An aspartate, charged amid mostly nonpolar neighbours, marked the helical site on the target, an HTH MarR-type domain-containing protein from Candidatus Kaiserbacteria. The binder was a nanobody. All complexes were predicted, and effects on binding were judged from those computed interfaces rather than measured.

Target sequence: MCLIYQQDLENAKFYIGAPTLRSRVLDTARKISKILTYMTRNNVATSPPPTRAETLQNISNAWRGIKQHMHVRIGERVRAERITSLPQCMALGSICARTDMTIKKIAELLGITSPAATQLIQELASQDLVKKVPNPEDSRSLLLHPTAAGKRNLAKTDKIVTQEFEKILTSLTDDELAEYARLTKKIATTIYEK

Starting nanobody: QVQLQESGGGLVQSGGSLRLSCAASRNLRNLAEMGWYRQAPGNQRELVASILNNGKTNYVDSVKGRFTISRDIAENTVYLQMNSLNPEDTAVYYCKGIRLSLFFPLAYWGKGTQVTVSS

Backbone model:
Amino acid sequence: MCLIYQQDLENAKFYIGAPTLRSRVLDTARKISKILTYMTRNNVATSPPPTRAETLQNISNAWRGIKQHMHVRIGERVRAERITSLPQCMALGSICARTDMTIKKIAELLGITSPAATQLIQELASQDLVKKVPNPEDSRSLLLHPTAAGKRNLAKTDKIVTQEFEKILTSLTDDELAEYARLTKKIATTIYEK
Amino acid sequence: QVQLQESGGGLVQSGGSLRLSCAASRNLRNLAEMGWYRQAPGNQRELVASILNNGKTNYVDSVKGRFTISRDIAENTVYLQMNSLNPEDTAVYYCKGIRLSLFFPLAYWGKGTQVTVSS
């Protein structure tokens, strides 16, 4: 069961897991909020402790900045290394992870229109990253399978994403990093229980 | 090269049992999901059973009550206990693991192990 593949694009950047569309925005915010609460507390010296609402606002503001930074850095490296874009890798990853993937399911998963999904898949197919094969259970639809080249492009993009993510975490001590790992796992576990 | 390694396949008589094992390499710890798929000649690869890292399992109807998936987190290994085997269970059985990248899933597949059930 691969619920993680049903998150939309804006939320997938920080997700571990992919619940239904309605819950994805809240689950992403929960994942990020623990990191940013820790960072915010370390910067407030003499003021009264922030309220919960103020803490959540501080987390949202910092998370928006982190998200923007990651998008820009990953986009620059992907273009410089001439590999597939991050939206293409989201589609490829979902296609690799499921045997029943169709263009309709890609549109639902990515939160895009059917014509946009068709164009995205055609771009991937023209690059020999995805192939369309007949669906034996429904002759009116095509199944999507990754090629070897598609899998290699995913691996390259994963390396870039991992490296850029590690760079933003270098400011954390080993103890802070362990707490971050604990908190993000706690958030991710809550996502999967639905 | 191979990050998932299946073992335990072989030839067994109808009504018999086999236990498949799939060991994940050390760099594939904390996989979000592991599972077993099978492919008979001329057919598509189909899900048999899966297990999430929280222990939740899923089975295709044709194996419910006969097959049991389990996971040993410490050994980074998933098992498929197959009981009451019949000739229709004959297939190559593949191990699959899902690792979550920050923005997208990554699937890993084993090379497969043959299970043959004779009448």

Residues are numbered sequentially along each chain, not by an antibody scheme. That aspartate was Asp158, and the starting nanobody reached it through its third binding loop, CDR3, with a salt bridge from Arg99 and a hydrogen bond from Ser101. The loop's Leu102, Phe103 and Phe104 covered a nonpolar patch that included target Leu86 and Val161, while its Pro105 and Ala107 lay along the target helix bearing Gly93, Cys96 and Ala97. This design was the first baseline, the running best from which candidates were made and against which they were compared.

The first candidate carried M34L/N53S/L102P. Of the original binder residues, only Leu102 had steady contacts, with target Val161 and Phe165. Predicted binding was essentially unchanged, and the baseline stayed. Proline kept both partners in a shifted pose, suggesting that a smaller nonpolar residue could do the same job.

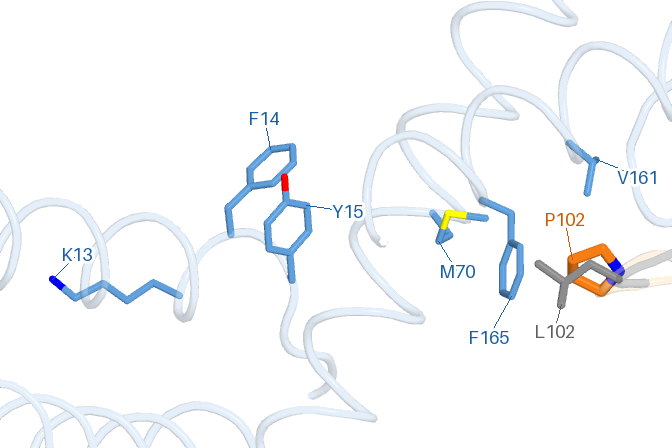
L102P near target Met70, Val161 and Phe165, with the old side chain in gray, the new one in orange and target residues in blue. Dashes in these pictures mark polar contacts in a single prediction; some don't hold up in repeat predictions, and the text doesn't count them.

L52Y changed a leucine in the binder's CDR2 that had no lasting contact with the target. The edit was predicted to boost binding and entered the baseline. Tyr52 found no steady partner either. The pose moved, so the effect may have been indirect, but the contacts did not explain it.

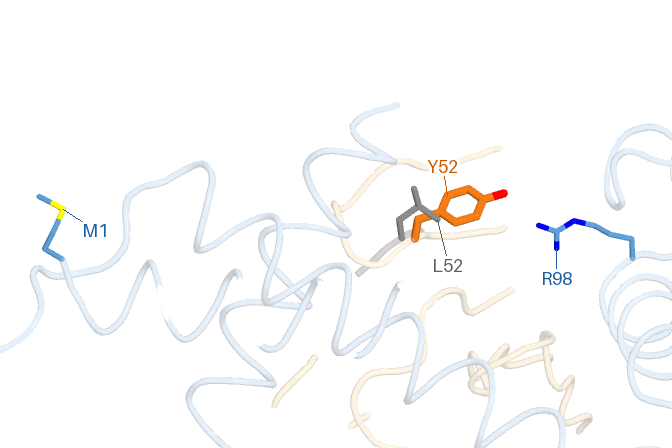
L52Y, shown with target Met1 and Arg98.

E33D/P105V altered the binder's Glu33, a CDR1 residue without a steady partner, and Pro105, which rested on target Gly93 and Ala97. Predicted binding was sharply reduced, and both edits were dropped. The nanobody could no longer be placed reliably on the target. Proline restricts the backbone and may have held CDR3 in shape, though this pair alone could not assign the blame.

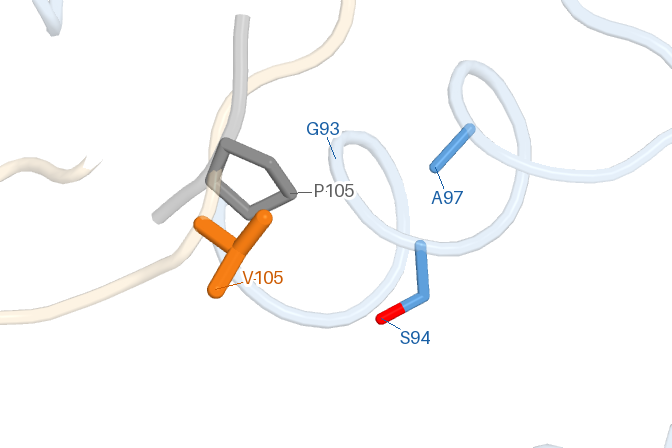
P105V beside target Gly93, Ser94 and Ala97.

At the base of CDR3, K96R replaced a lysine that hydrogen-bonded to the backbone of target Ala97. This candidate was expected to be a stronger binder and became the baseline. Arginine kept the bond, and as the pose shifted, binder Trp109 gained one to the backbone of target Cys96, while Pro105 left target Ala97. Arginine's longer reach and broad donor group may have offered better geometry against the target backbone.

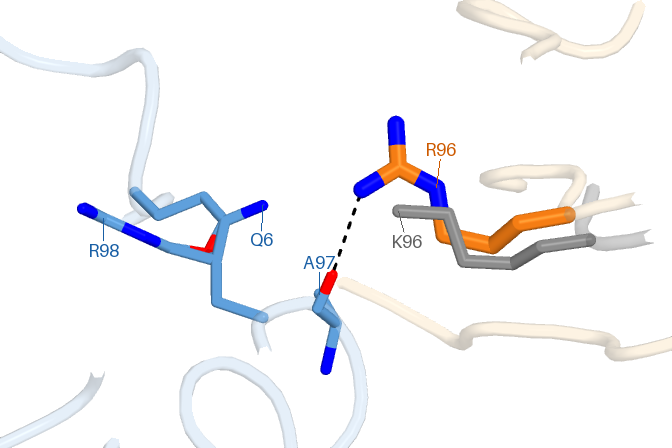
K96R with target Gln6, Ala97 and Arg98.

N30D put a negative charge on a CDR1 position that made no consistent target contact. Predicted binding stayed about level, so the edit was not kept. Asp30 remained unengaged, which probably accounted for the indifference, although a change of pose brought binder Phe104 against target Met90.

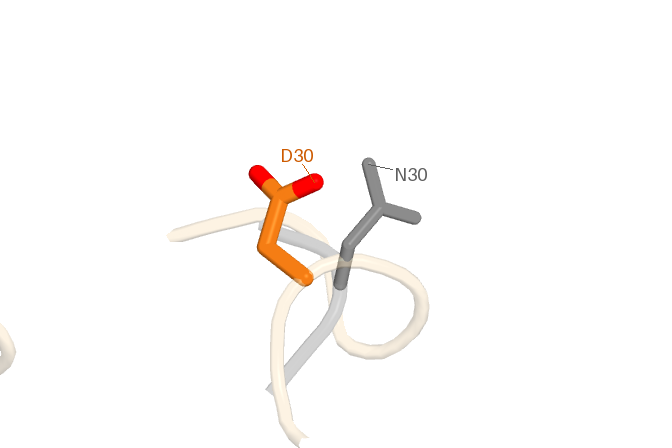
N30D, with no target residue near enough to draw.

L102F/F104W enlarged two CDR3 side chains. Leu102 had touched target Val161 and Phe165, and Phe104 had nestled among target Leu86, Cys89, Leu154, Thr157 and Asp158. The pair was predicted to diminish binding greatly and was discarded. No dependable arrangement of the complex emerged. Tryptophan may have been too large for the space between the helices, but neither edit was tested alone.

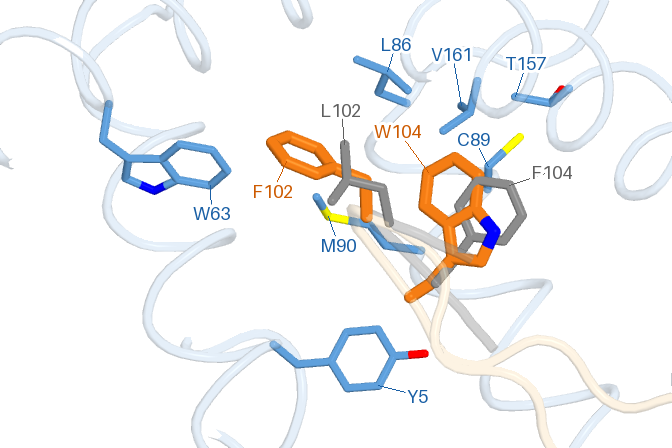
F104W and L102F among target Leu86, Cys89, Met90, Thr157 and Val161.

N54Y/L100F/F103N spanned CDR2 and CDR3. Binder Asn54 and Leu100 had only grazed target Tyr192, whereas Phe103 had lain against target His71, Ile74, Leu86 and Val161. Predicted binding was improved, and all three edits were carried forward.

In the new pose, Tyr54 spread across target Lys185, Ala188, Thr189 and Tyr192. Phe100 had no steady partner, and Asn103 merely brushed target Leu86 and Met90. Binder Leu102 moved onto target Leu86, and the framework traded contacts with target Thr99 for one with Glu137. A broad aromatic ring suits a helix face, so the CDR2 foothold was a plausible source of the gain, though the edits were not separated.

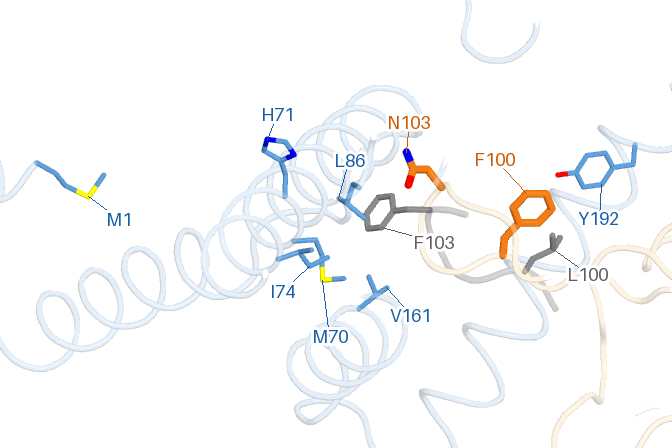
F103N and L100F with target His71, Ile74, Leu86, Val161 and Tyr192.

L102W/F104I redistributed bulk within CDR3. By now Leu102 touched target Leu86, and Phe104 reached from target Leu86, Cys89 and Met90 across to Leu154, Thr157, Asp158 and Val161. There was no appreciable change in predicted binding, and the baseline stood. Ile104 retained only the Leu86, Cys89 and Met90 side, while Trp102 picked up target Lys67, Met70, Ile74 and Val161. Packing gained at one position may have offset packing lost at the other.

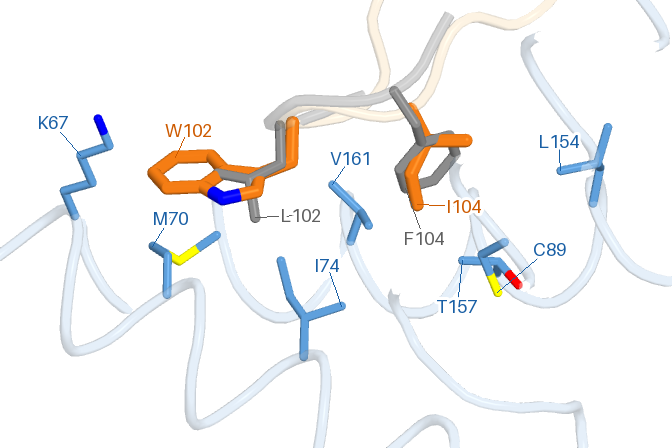
F104I and L102W with target Lys67, Met70, Ile74, Cys89, Leu154 and Val161.

R99K/S101T/L102D changed both of the binder's polar partners for target Asp158, along with the leucine on target Leu86. The result was expected to be a far weaker binder and was set aside. Its position on the target was uncertain. A carboxylate would be costly to bury against nonpolar residues, and the two milder edits might also have disturbed the bonds to the target aspartate.

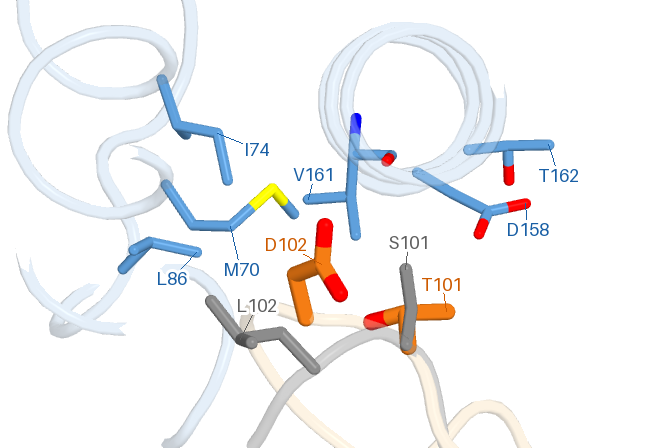
L102D and S101T laid onto the earlier pose, near target Ile74, Leu86, Asp158 and Val161.

Y54E/N103Q/P105Y replaced the binder tyrosine on the target's Lys185 to Tyr192 stretch, the asparagine skimming target Leu86 and Met90, and the proline on target Gly93. Predicted binding fell steeply, leaving the baseline in place. With no trustworthy pose to inspect, either the loss of the CDR2 ring or crowding at binder position 105 could have been responsible.

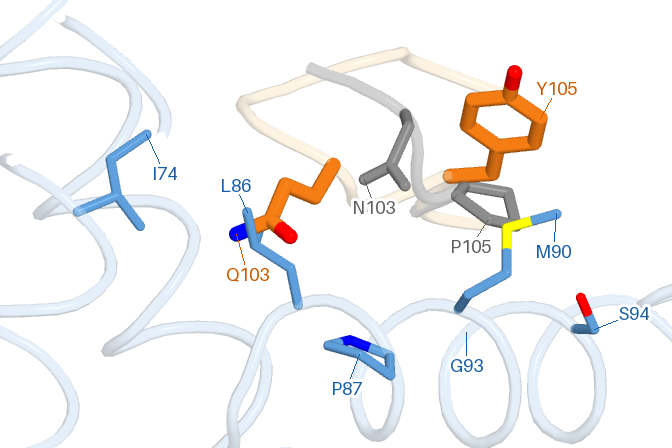
P105Y and N103Q overlaid on the earlier pose, beside target Leu86, Met90, Gly93 and Ser94.

P105L changed only the binder proline lying on target Gly93. It was predicted to diminish binding severely and was not adopted. Again the complex had no well-defined pose, and here a single edit was the cause. Glycine has no side chain, so a partner can come very close to its helix. Proline's compact ring probably suited that close approach while also stiffening the loop, which leucine could not do.

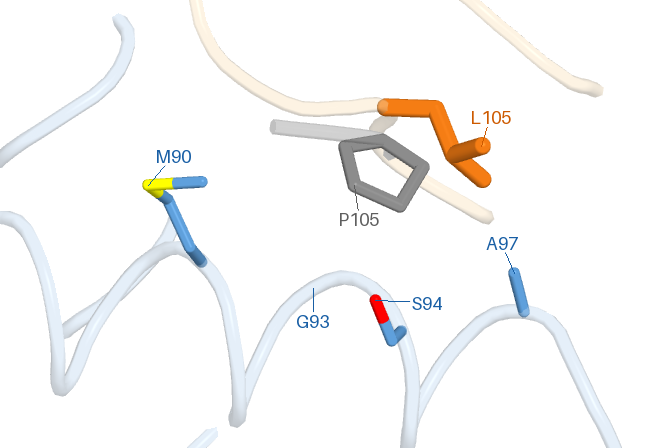
P105L against target Met90, Gly93, Ser94 and Ala97.

R96K put lysine back where the binder's arginine bonded to the backbone of target Ala97. Predicted binding was greatly reduced, so arginine stayed. Lysine still made the bond, and binder Arg45 and Ile98 even regained contacts with target Thr99 and Ala97, respectively. The result agreed with the earlier preference for arginine, but the contacts did not account for the loss.

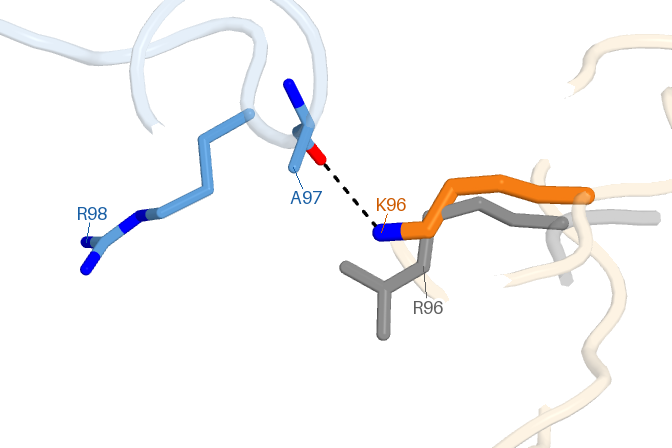
R96K next to target Ala97 and Arg98.

N53G/T57I edited two CDR2 residues, neither in steady contact with the target. Together they were predicted to boost binding, and both joined the baseline. Gly53 lightly touched target Tyr192, Ile57 had no regular partner, and nearby binder Lys56 gained a hydrogen bond to the Tyr192 backbone. Glycine's backbone freedom may have let the loop settle closer, although a contribution from isoleucine could not be excluded.

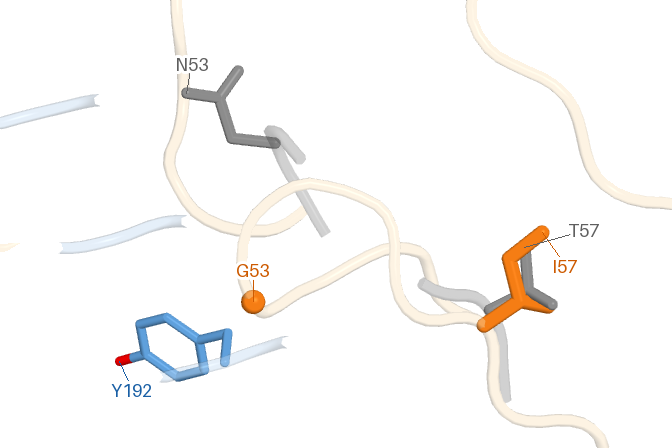
N53G and T57I near target Tyr192, with the old binder laid onto the new pose.

S101G/F104I/P105E altered the binder serine bonded to target Asp158, the phenylalanine between the helices and the proline on target Gly93. This candidate was expected to be a much weaker binder and went no further. It could not be positioned with confidence. Isoleucine had been tolerated alongside Trp102, but here it lacked that possible compensation, and the loop had also lost a hydroxyl and its proline.

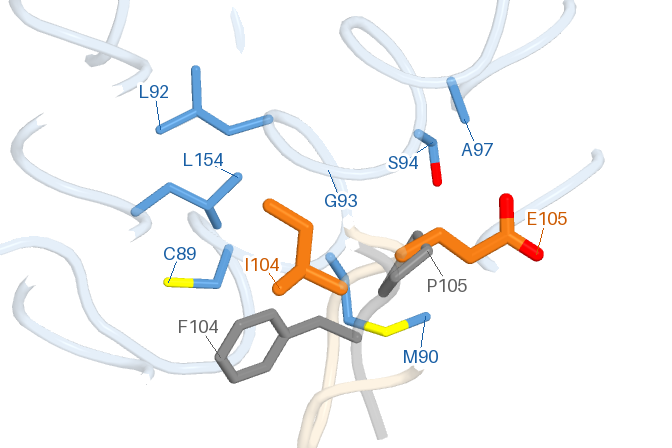
F104I and P105E placed on the earlier pose, among target Cys89, Met90, Gly93, Ala97 and Leu154.

In R96F/I98T/S101Y, the outgoing binder residues were the arginine bonded to target Ala97, an isoleucine just reaching that alanine, and the serine bonded to target Asp158. Predicted binding was heavily reduced, and the baseline was retained. No convincing pose was found. Phenylalanine's side chain cannot donate a hydrogen bond, and tyrosine holds its hydroxyl much farther out than serine, so both polar anchors may have been lost.

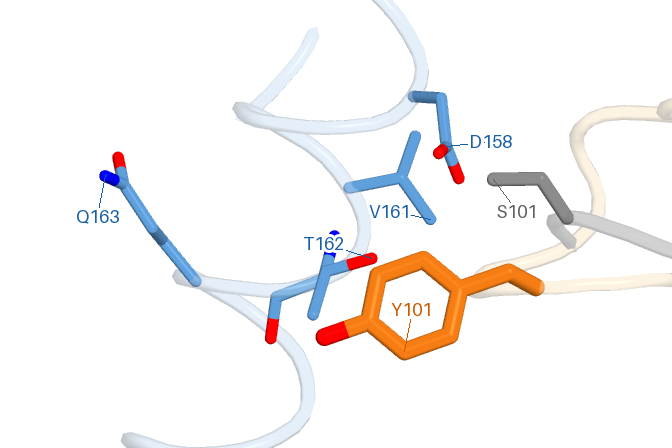
S101Y superimposed on the earlier pose, near target Asp158, Val161 and Thr162.

R99Y exchanged the binder arginine salt-bridged to target Asp158 for a neutral aromatic residue. A large drop in predicted binding ruled it out. The nanobody lost any reliable placement, which suggested that pairing a positive charge with this aspartate helped to locate the whole loop.

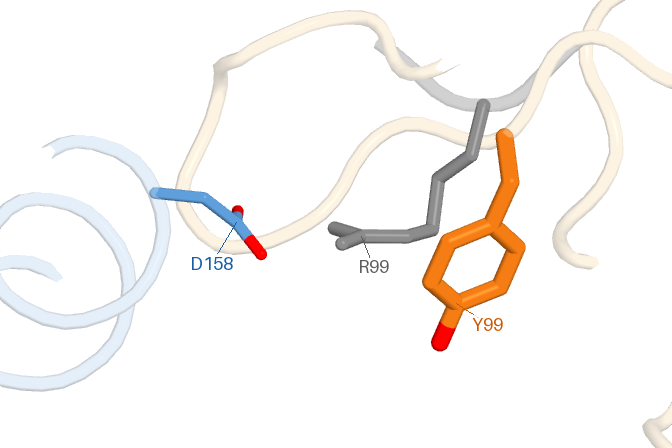
R99Y laid onto the earlier pose beside target Asp158.

R96K was tried again, now with Gly53 and Ile57 in the binder and Arg96 still bonded to the backbone of target Ala97. Predicted binding was reduced, though less drastically than before, and arginine was kept. Lysine once more preserved the bond, so the difference presumably lay in something subtler than its presence.

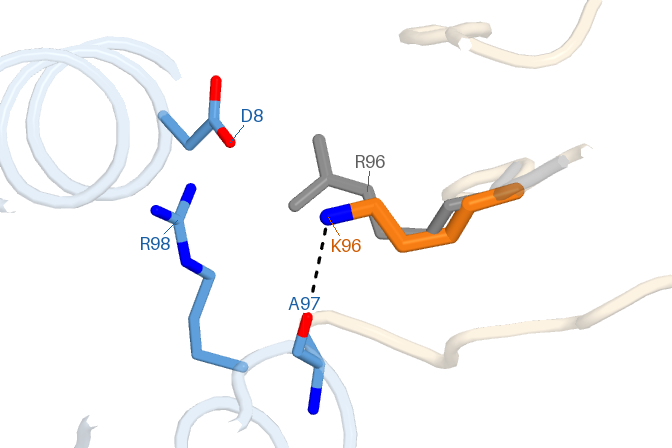
R96K with target Asp8, Ala97 and Arg98.

R29S removed a positive charge from a CDR1 position with no stable target contact. It left predicted binding practically unchanged and was not taken up. Serine made no steady contact either, consistent with this position lying outside the interface.

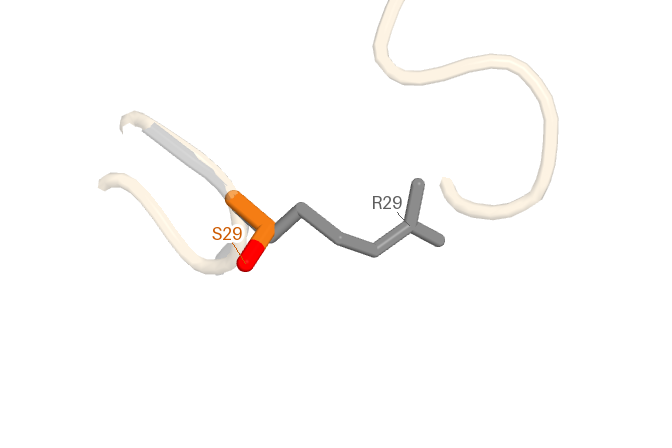
R29S, with no target residue close enough to show.

The best design overall carried L52Y/N53G/N54Y/T57I/K96R/L100F/F103N. It was expected to be a far stronger binder than the starting nanobody, although its interface was predicted with only moderate confidence.

Final nanobody: QVQLQESGGGLVQSGGSLRLSCAASRNLRNLAEMGWYRQAPGNQRELVASIYGYGKINYVDSVKGRFTISRDIAENTVYLQMNSLNPEDTAVYYCRGIRFSLNFPLAYWGKGTQVTVSS

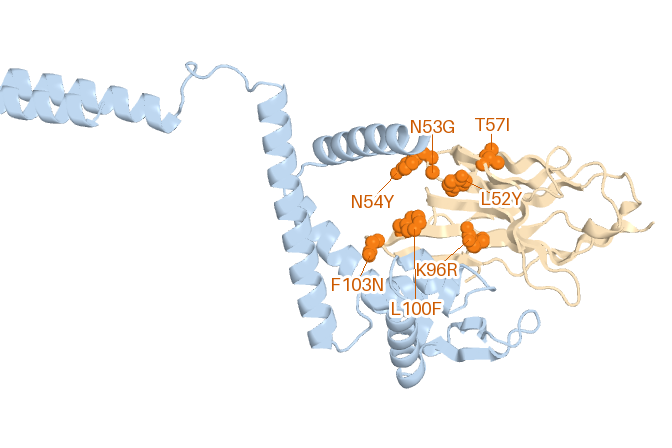
The final complex, with the target in pale blue, the binder in pale orange and side chains that differ from the start as orange spheres.

The predictions favored a binder whose CDR3 combined polar anchors with closely fitted nonpolar packing. That meant Arg99 and a small hydrogen-bond donor, Ser101, at target Asp158, and arginine rather than lysine at binder position 96 against the backbone of target Ala97. It also meant compact Pro105 over target Gly93, and Phe104 spanning the helices from target Leu86 to Leu154. Binder position 102 accepted nonpolar residues of different sizes in some combinations, and position 103 did not have to be aromatic. In CDR2, the favored designs placed an aromatic Tyr54 on the helix carrying target Tyr192, with Gly53 beside it and Lys56 bonding to the target backbone.

The predictions argued most directly against tyrosine at binder position 99, lysine at 96 and leucine at 105, where every candidate lacking proline fared badly. Less certainly, because they came with other edits, they also disfavored a negative charge at 102, tryptophan at 104 and replacing Ser101 or Tyr54.